# Side chain substitutions in a nanobody against a Roseovarius cytoskeletal protein

The starting design is a nanobody (VHH) modelled against the N-terminal strands and loops of its target, a polymer-forming cytoskeletal protein from Roseovarius, possibly just one domain of it. Every structure and outcome here comes from prediction rather than experiment.

Target: MTDSVIEEDLIIEGNINASKGDLDIKGRVTGNVNAHAVKLHLKGSIDGELSAKIVTIEGKHKGSVQCDELTLTSTSDLNAKVAAQTMTTENGAKIAGTVKVTGKP

Starting nanobody: QVQLVESGGGLVQAGGSLRLSCVVSGSDFGYYDTGWYRQAPGKQRELVAAISSRGTTFYVDSVKGRFTISKDNAKKTVYLQMNSLKPEDTADYFCNLINPYFPSGNVWGQGTQVTVSS

Modelled complex:
């Protein structure tokens, strides 16, 4: 797998298609993000639709997330429609919006 | 007022090269983040490469090693050097500028068409 990093000083408005790779987001993204795995770092933000197999959120996300495995760390601030198979929240995570967790098949 | 004019597109055979230019008029060019995007018919506009005001770059996997984004602050120009072109690179290519404090107010150009024949 190829890792890619959107550094903290990058601001991207548009769609990012990294469907075969892992993507670390430390900057700001407005638009749709598609990857295999996404880690949204503490200072990072996404405003849009996030689609990946594995998602870890430390920063701010507004919009929607669709994934298999979602982890919200203690610093996360998620305001989104969530569709996941599994979801783990650490103490202190902030969640607003709708949540659908189907469970593992 | 910030305005963008893209140029450098055209018809090229697979394996060839093109250099796209995006000339920016208006206020502080070096202040903005910039990027190149592309849109093929029937598809959404997708990021190709981005460069921050500090020069930090990001490339999508499909173009890594083939495309290089750069800028010339004196000429207020953002470039995309495209090497080893493939038919799947065929698209309209757009540049943008993003105000780091107000991203929803970004500025787009009219685009330049790149056609890569096999």
């Amino acid at each position: 797998m190829t890792d890619s990093v959107i550094e903290e000083d990058l601001i991207i408005e548009g769609n990012i298609n990294a469907s075969k790779g892992d993507l670390d987001i430390k900057g700001r993204v407005t638009g749709n993000v598609n990857a295999h795995a996404v880690k949204l770092h503490l200072k990072g933000s996404i405003d849009g639709e996030l689609s990946a197999k594995i998602v870890t959120i430390e920063g701010k996300h507004k919009g929607s997330v669709q994934c298999d495995e979602l982890t919200l760390t203690s610093t996360s601030d998620l305001n989104a429609k969530v569709a996941a198979q599994t979801m783990t929240t650490e103490n202190g995570a902030k969640i607003a919006g709708t949540v659908k967790v189907t469970g593992k098949p | 007022q910030v305005q963008l004019v893209e140029s450098g597109g055209g018809l090229v055979q697979a394996g060839g090269s093109l250099r796209l230019s995006c000339v920016v008029s208006g206020s502080d060019f070096g202040y903005y983040d910039t990027g190149w995007y592309r849109q093929a018919p029937g598809k959404q506009r997708e990021l190709v490469a981005a460069i921050s005001s500090r020069g930090t770059t990001f490339y999508v996997d499909s173009v890594k090693g083939r495309f290089t984004i750069s800028k010339d602050n004196a000429k207020k120009t953002v470039y995309l050097q495209m090497n080893s072109l493939k038919p799947e690179d065929t698209a309209d290519y757009f540049c943008n500028l993003i105000n780091p404090y107000f991203p929803s107010g970004n500025v787009w150009g009219q685009g330049t068409q790149v056609t890569v024949s096999s």

Numbering is sequential along each chain, not an antibody scheme, and residues belong to the nanobody unless assigned to the target.

In CDR2, Phe58 lies across target Ser4, Val5, Ile6 and Leu23, Ala50 meets target Ile12, and Ser52, Arg54 and Thr56 gather around target Asp9. Asp33 in CDR1 hydrogen-bonds to the backbone of target Ile11, while CDR3 reaches target Ile11 to Glu13 and Arg28. Framework Leu47 covers target Ile12 and Ile16.

Each round modifies the best design so far and is compared with it. Substitutions carry forward only if the variant ranks higher.

## Round 1: Ile51 to Val, Ser52 to His

This pair scores far below the starting design, with no reliable binding pose. Ser52 sits against target Asp9 and Leu10 and hydrogen-bonds to Asp9, so a bulky ring may not fit. Ile51 only grazes target Leu10, but could also contribute.

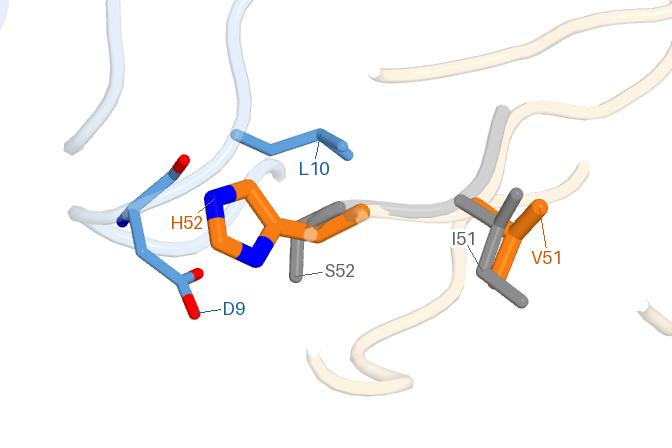
Ser52 to His and Ile51 to Val near target Asp9 and Leu10, with old side chains gray, new ones orange and target residues blue. The close-ups each come from a single predicted structure, whose polar contacts are dashed; the text goes by what most predictions agree on, which may be fewer bonds.

## Round 2: Arg54 to Lys, Ser104 to Leu

The ranking is essentially unchanged, so neither substitution is kept. Lys54 gives up arginine's salt bridge and only brushes target Asp9, while position 104 has no steady contact either way. The salt bridge appears dispensable.

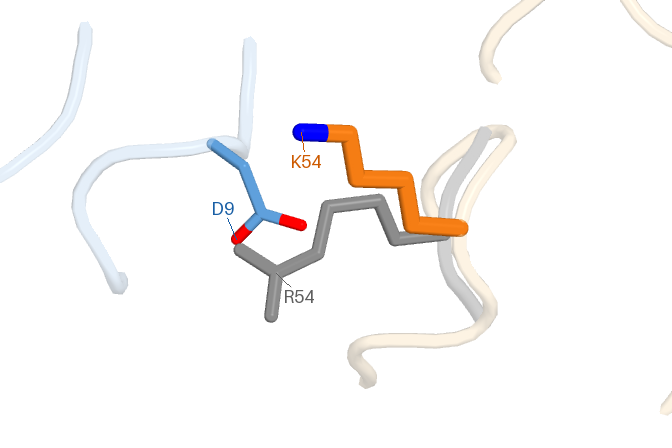
Arg54 to Lys beside target Asp9.

## Round 3: Ala50 to Val, Pro103 to Trp

The result is a predicted loss. Val50 still meets target Ile12, but Trp103 abandons proline's contact with target Arg28, and Tyr37, Ser52 and Ile98 each lose some packing. Added bulk at either site may shift the fit.

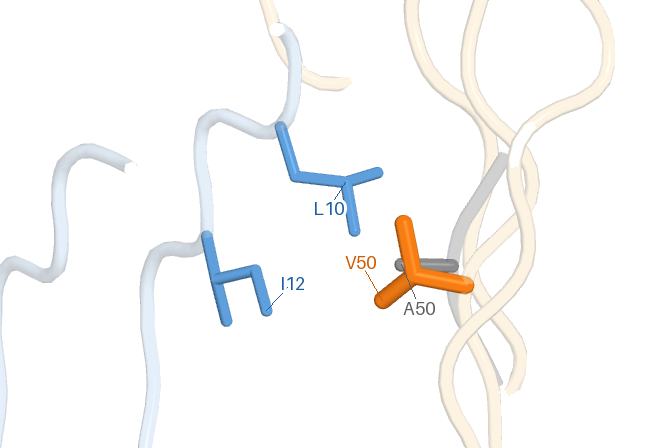
Ala50 to Val near target Leu10 and Ile12.

## Round 4: Thr56 to Arg, Tyr101 to His

This variant ranks lower. Arg56 gains a salt bridge to target Glu7 but loses threonine's hydrogen bond to target Asp9 and its packing against Leu10, apparently a poor trade. Position 101 stays off the interface.

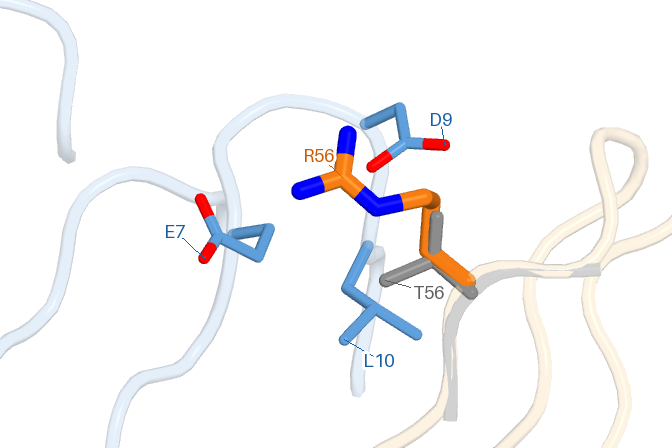
Thr56 to Arg with target Glu7, Asp9 and Leu10.

## Round 5: Asp33 to Thr, Asn106 to Pro

These substitutions score above the starting design and carry forward. Thr33 stays against target Ile11 and Pro106 against target Glu13, though both lose a hydrogen bond. The contacts don't explain the gain. Removing a negative charge near an acidic stretch may help, as may proline stiffening CDR3.

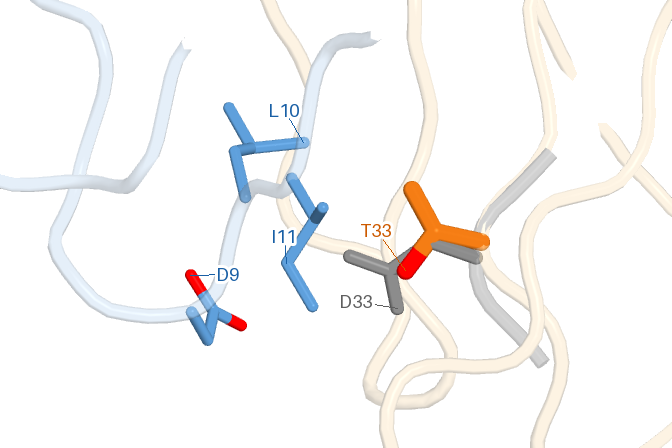
Asp33 to Thr near target Asp9, Leu10 and Ile11.

## Round 6: Ser53 to Thr, Ile98 to Val

The pair brings a predicted gain and is kept. Val98 retains target Ile11 and Glu13 while releasing Ile12, and position 53 has no steady contact. Thr33 and Asn96 now hydrogen-bond to the target backbone at Ile11 and Glu13 respectively, so the smaller valine may let the surfaces settle closer.

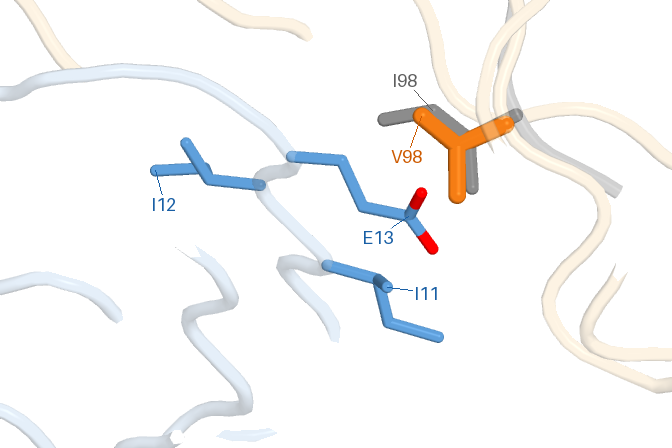
Ile98 to Val over target Ile11, Ile12 and Glu13.

## Round 7: Ile51 to Trp, Gly105 to Lys

The variant ranks far lower. Trp51 just grazes target Leu10, as isoleucine does, and Lys105 loses glycine's faint contact with target Glu13. Ala50 also comes off target Ile12. Position 51 generally faces the nanobody core, so tryptophan may distort CDR2 from behind.

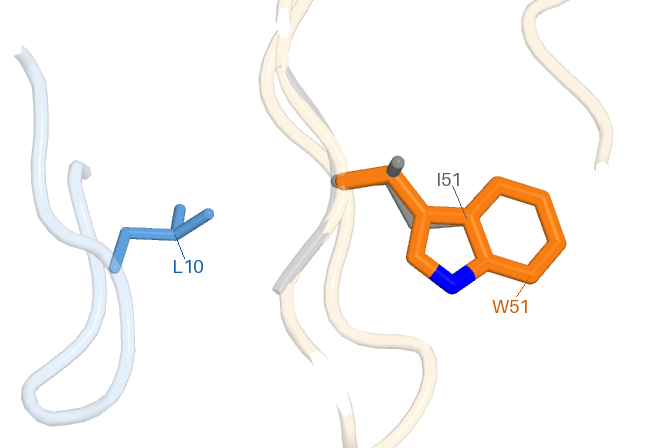
Ile51 to Trp near target Leu10.

## Round 8: Thr34 to Met, Arg54 to Leu, Tyr59 to Ile

Together these rank higher, and all three carry forward. Leu54 gives up the salt bridge to target Asp9, Met34 and Ile59 make no steady contact, and Pro100 loses its backbone hydrogen bond to target Arg28. Nothing in these contacts accounts for the gain, which may arise within the nanobody.

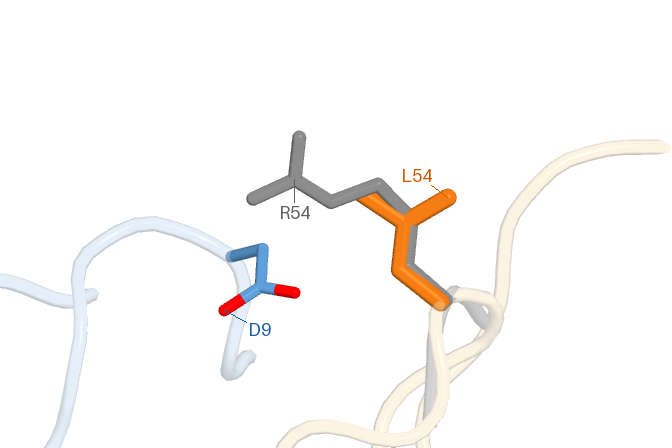
Arg54 to Leu beside target Asp9.

## Round 9: Thr33 to Lys, Ala50 to Ile, Pro100 to Glu

A large predicted loss follows, and the model cannot place the nanobody with confidence. Thr33 and Pro100 normally rest against target Ile11, and Ala50 against target Ile12. Charge and extra bulk plausibly clash with this hydrophobic stretch.

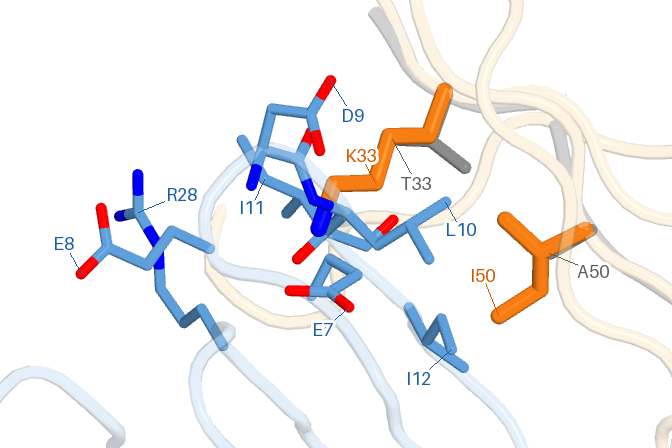
Thr33 to Lys and Ala50 to Ile laid onto the earlier pose, near target Glu7 to Ile12 and Arg28.

## Round 10: Ala50 to Asn, Leu54 to Asn

This design scores far below the best design so far. Position 54 remains marginal to target Asp9, while Asn50 contacts target Leu10 as well as Ile12. Putting a polar amide between hydrophobic side chains is the likelier cost.

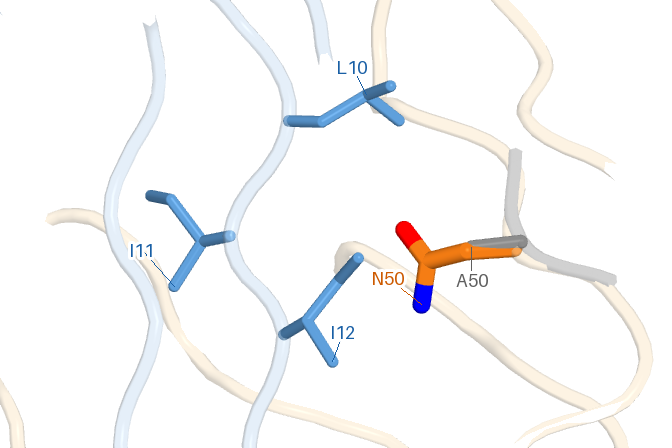
Ala50 to Asn near target Leu10, Ile11 and Ile12.

## Round 11: Thr33 to Asp, Thr56 to Ser, Phe58 to Ile

The ranking drops sharply. Asp33 and Ser56 preserve the hydrogen bonds, but Asp33 shifts its packing from target Ile11 to Leu10, and Ser56 stops packing against target Asp9 and Leu10. Ile58 swaps target Leu23 for Leu10. Hydrogen bonds alone seem unable to sustain the fit.

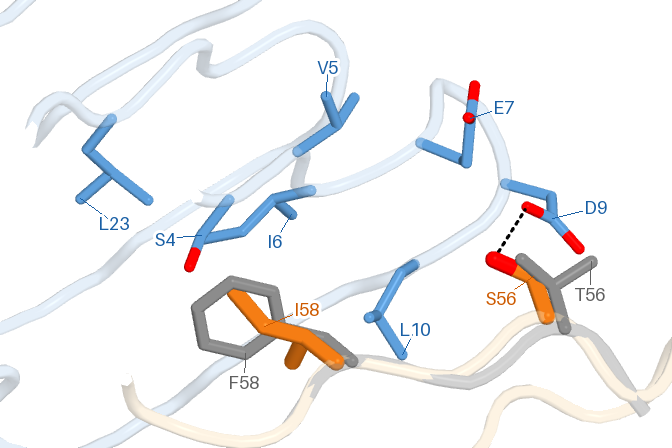
Phe58 to Ile and Thr56 to Ser with target Ser4 to Glu7, Asp9, Leu10 and Leu23.

## Round 12: Leu54 to Val, Phe58 to Met, Pro106 to Arg

The combination ranks lower. Val54 still only skims target Asp9, and Arg106 meets target Glu13 without forming a salt bridge. Met58 keeps only target Ile6, suggesting that a flexible chain cannot replace the ring's broad coverage.

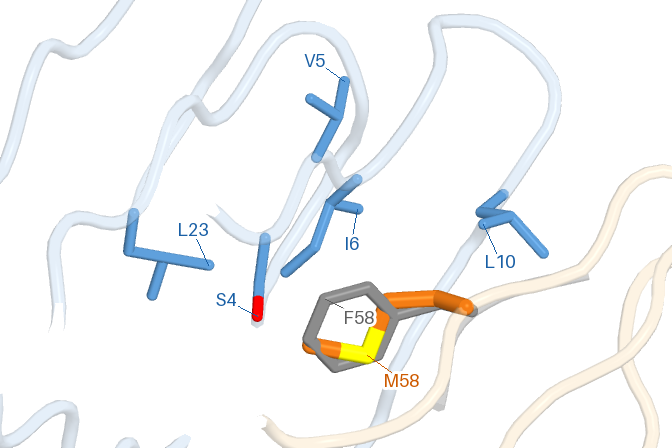
Phe58 to Met near target Ser4, Val5, Ile6, Leu10 and Leu23.

## Round 13: Thr33 to Asp, Pro106 to Asn

Restoring these starting residues gives a predicted loss. Asp33 makes the same contacts as threonine, and Asn106 even adds a hydrogen bond to target Glu13. As in round 5, the contacts don't explain the preference, and the two positions cannot be separated.

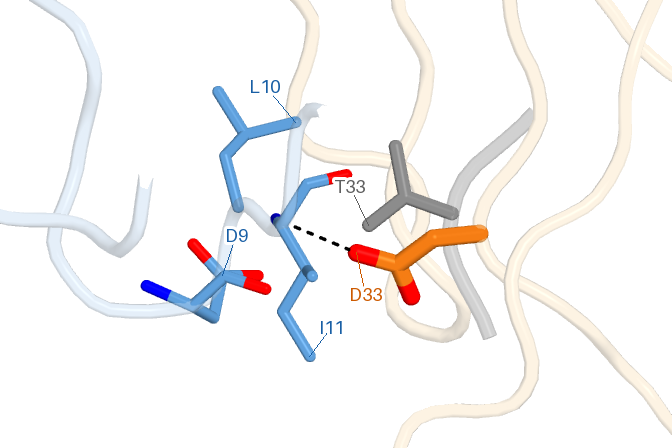
Thr33 to Asp near target Asp9, Leu10 and Ile11.

## Round 14: Tyr31 to Arg, Ala50 to Glu

This variant scores far lower and yields no trustworthy pose. Tyr31 has no steady contact to lose, so suspicion falls on Glu50, which would push a carboxylate against target Ile12.

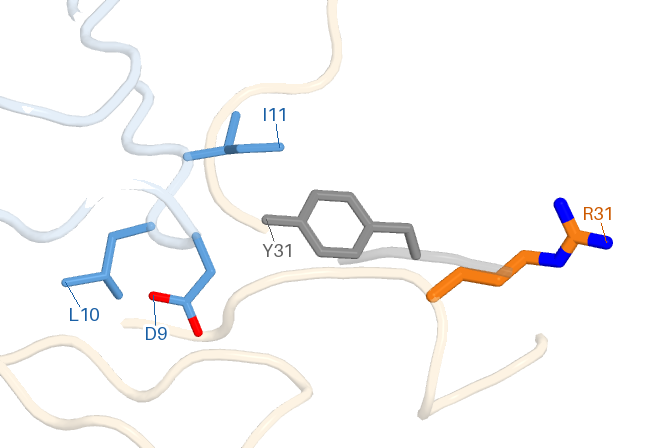
Tyr31 to Arg laid onto the earlier pose, near target Asp9, Leu10 and Ile11.

## Round 15: Ala50 to Pro, Phe58 to Tyr, Gly105 to Leu

The predicted loss is large. Pro50 touches target Leu10 and Ile12 but may strain its own strand. Tyr58 keeps target Ile6 and Leu23 while losing Ser4 and Val5, and both Leu105 and Val98 end up away from target Glu13. Any of the substitutions could be responsible.

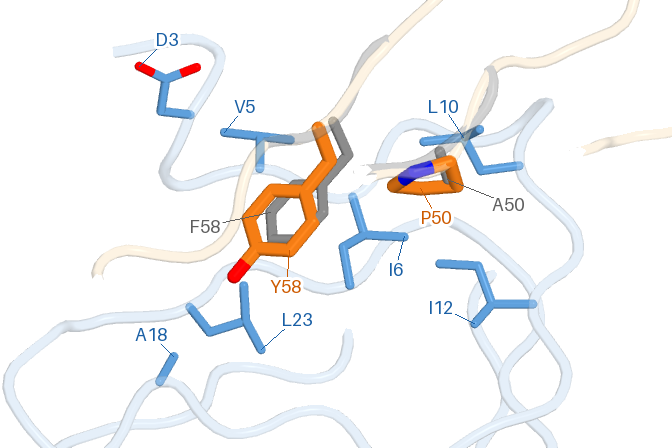
Phe58 to Tyr and Ala50 to Pro amid target residues including Val5, Ile6, Leu10, Ile12 and Leu23.

## Round 16: Tyr31 to Gly, Thr33 to Ile, Ala50 to Asn

These rank below the best design so far. Ile33 keeps its packing against target Ile11 but loses the backbone hydrogen bond, and Asn50 again sits against target Leu10 and Ile12. Gly31 has no steady contact. The drop is milder than in round 10, so the accompanying substitutions evidently matter too.

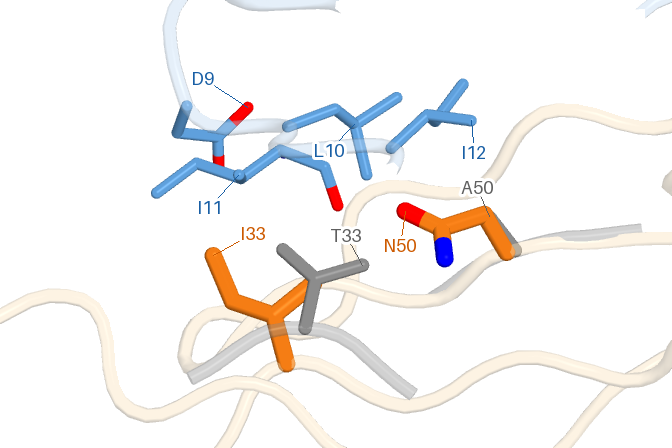
Thr33 to Ile and Ala50 to Asn near target Asp9 to Ile12.

## Round 17: Thr33 to Ile, Phe58 to Glu, Tyr101 to Phe

The variant ranks far lower, with no dependable pose. Ile33 allowed a pose in round 16, and Tyr101 is off the interface. That points toward Glu58, which would put charge on the greasy patch of target Val5, Ile6 and Leu23.

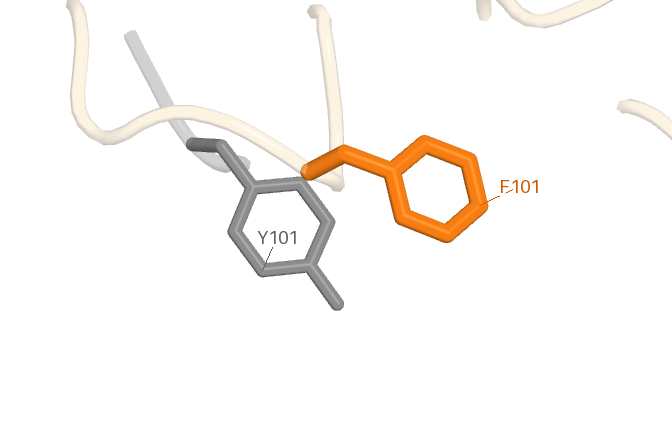
Tyr101 to Phe laid onto the earlier pose, with no target residue close enough to draw.

## Round 18: Thr33 to Asn, Val98 to Glu

Here the prediction is a steep loss. Asn33 lacks the hydrogen bond to the backbone of target Ile11. Glu98 leaves that residue and sits close to target Glu13, where the like charges probably repel. Glu46 also detaches from target Asn17, and Ala50 from target Ile12.

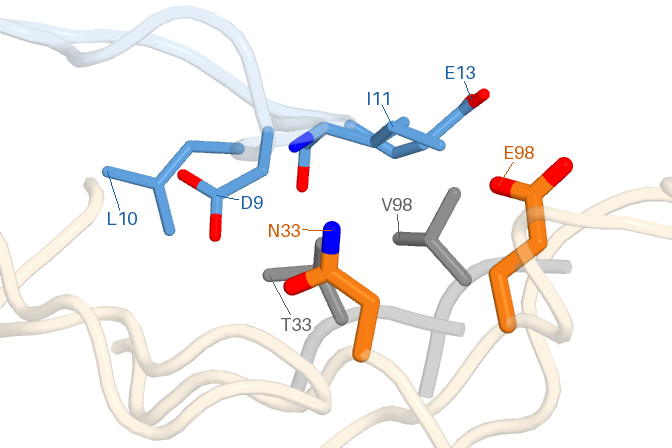
Thr33 to Asn and Val98 to Glu with target Asp9, Leu10, Ile11 and Glu13.

## Round 19: Tyr31 to Ile, Phe58 to Met

This pair scores below the best design so far. Position 31 stays out of steady contact, while Met58 again holds only target Ile6. Thr56 loses target Leu10 and Asp61 its hydrogen bond to target Ser4, suggesting that the phenylalanine ring also steadies its neighbours.

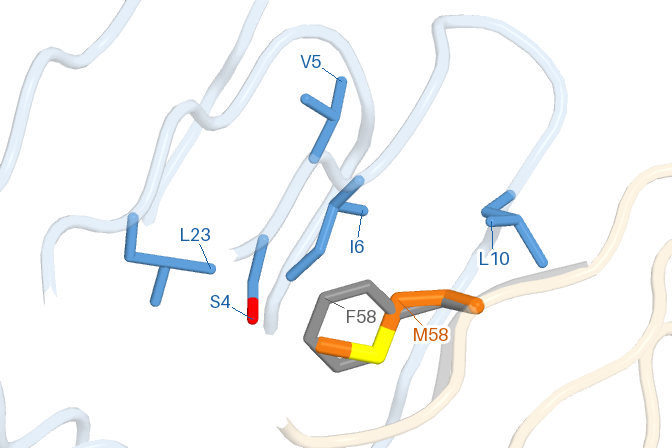
Phe58 to Met with target Ser4, Val5, Ile6, Leu10 and Leu23.

## The final design and what the target wants

The best design overall comes from round 8. It carries Thr33, Met34, Thr53, Leu54, Ile59, Val98 and Pro106, ranks far higher than the start, and has a confidently predicted interface.

Final nanobody: QVQLVESGGGLVQAGGSLRLSCVVSGSDFGYYTMGWYRQAPGKQRELVAAISTLGTTFIVDSVKGRFTISKDNAKKTVYLQMNSLKPEDTADYFCNLVNPYFPSGPVWGQGTQVTVSS

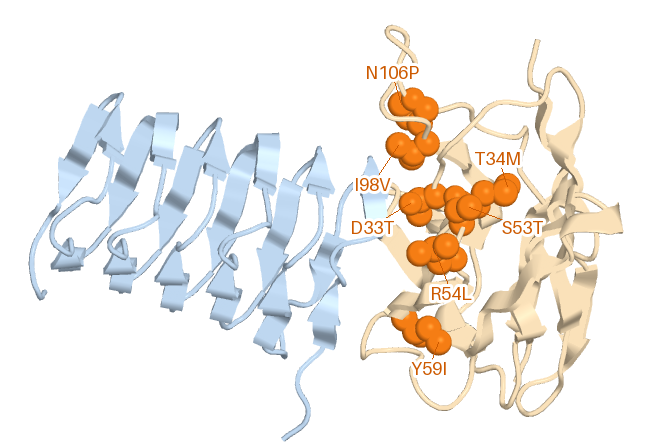
The final complex, with the target pale blue, the nanobody pale orange and side chains that differ from the start as orange spheres.

Substitutions always came in groups, so preferences at single positions are inferences. The predictions favor Phe58 across target Val5, Ile6 and Leu23, and tiny Ala50 against target Ile12, with Leu47 covering target Ile12 and Ile16. Every variant that changes position 50 or 58 ranks lower.

Small hydroxyl side chains suit the polar contacts: Ser52 and Thr56 at target Asp9, and Thr33 at the backbone of target Ile11. Compact nonpolar Val98, Pro100 and Pro106 suit target Ile11 and Glu13. Position 54 needs no salt bridge.

The predictions argue against bulk or polarity at position 50, charge at 58, an acid at 98 beside target Glu13, and changes to Ile51. Above all, they favor close packing, and an extra hydrogen bond or salt bridge does not guarantee a gain.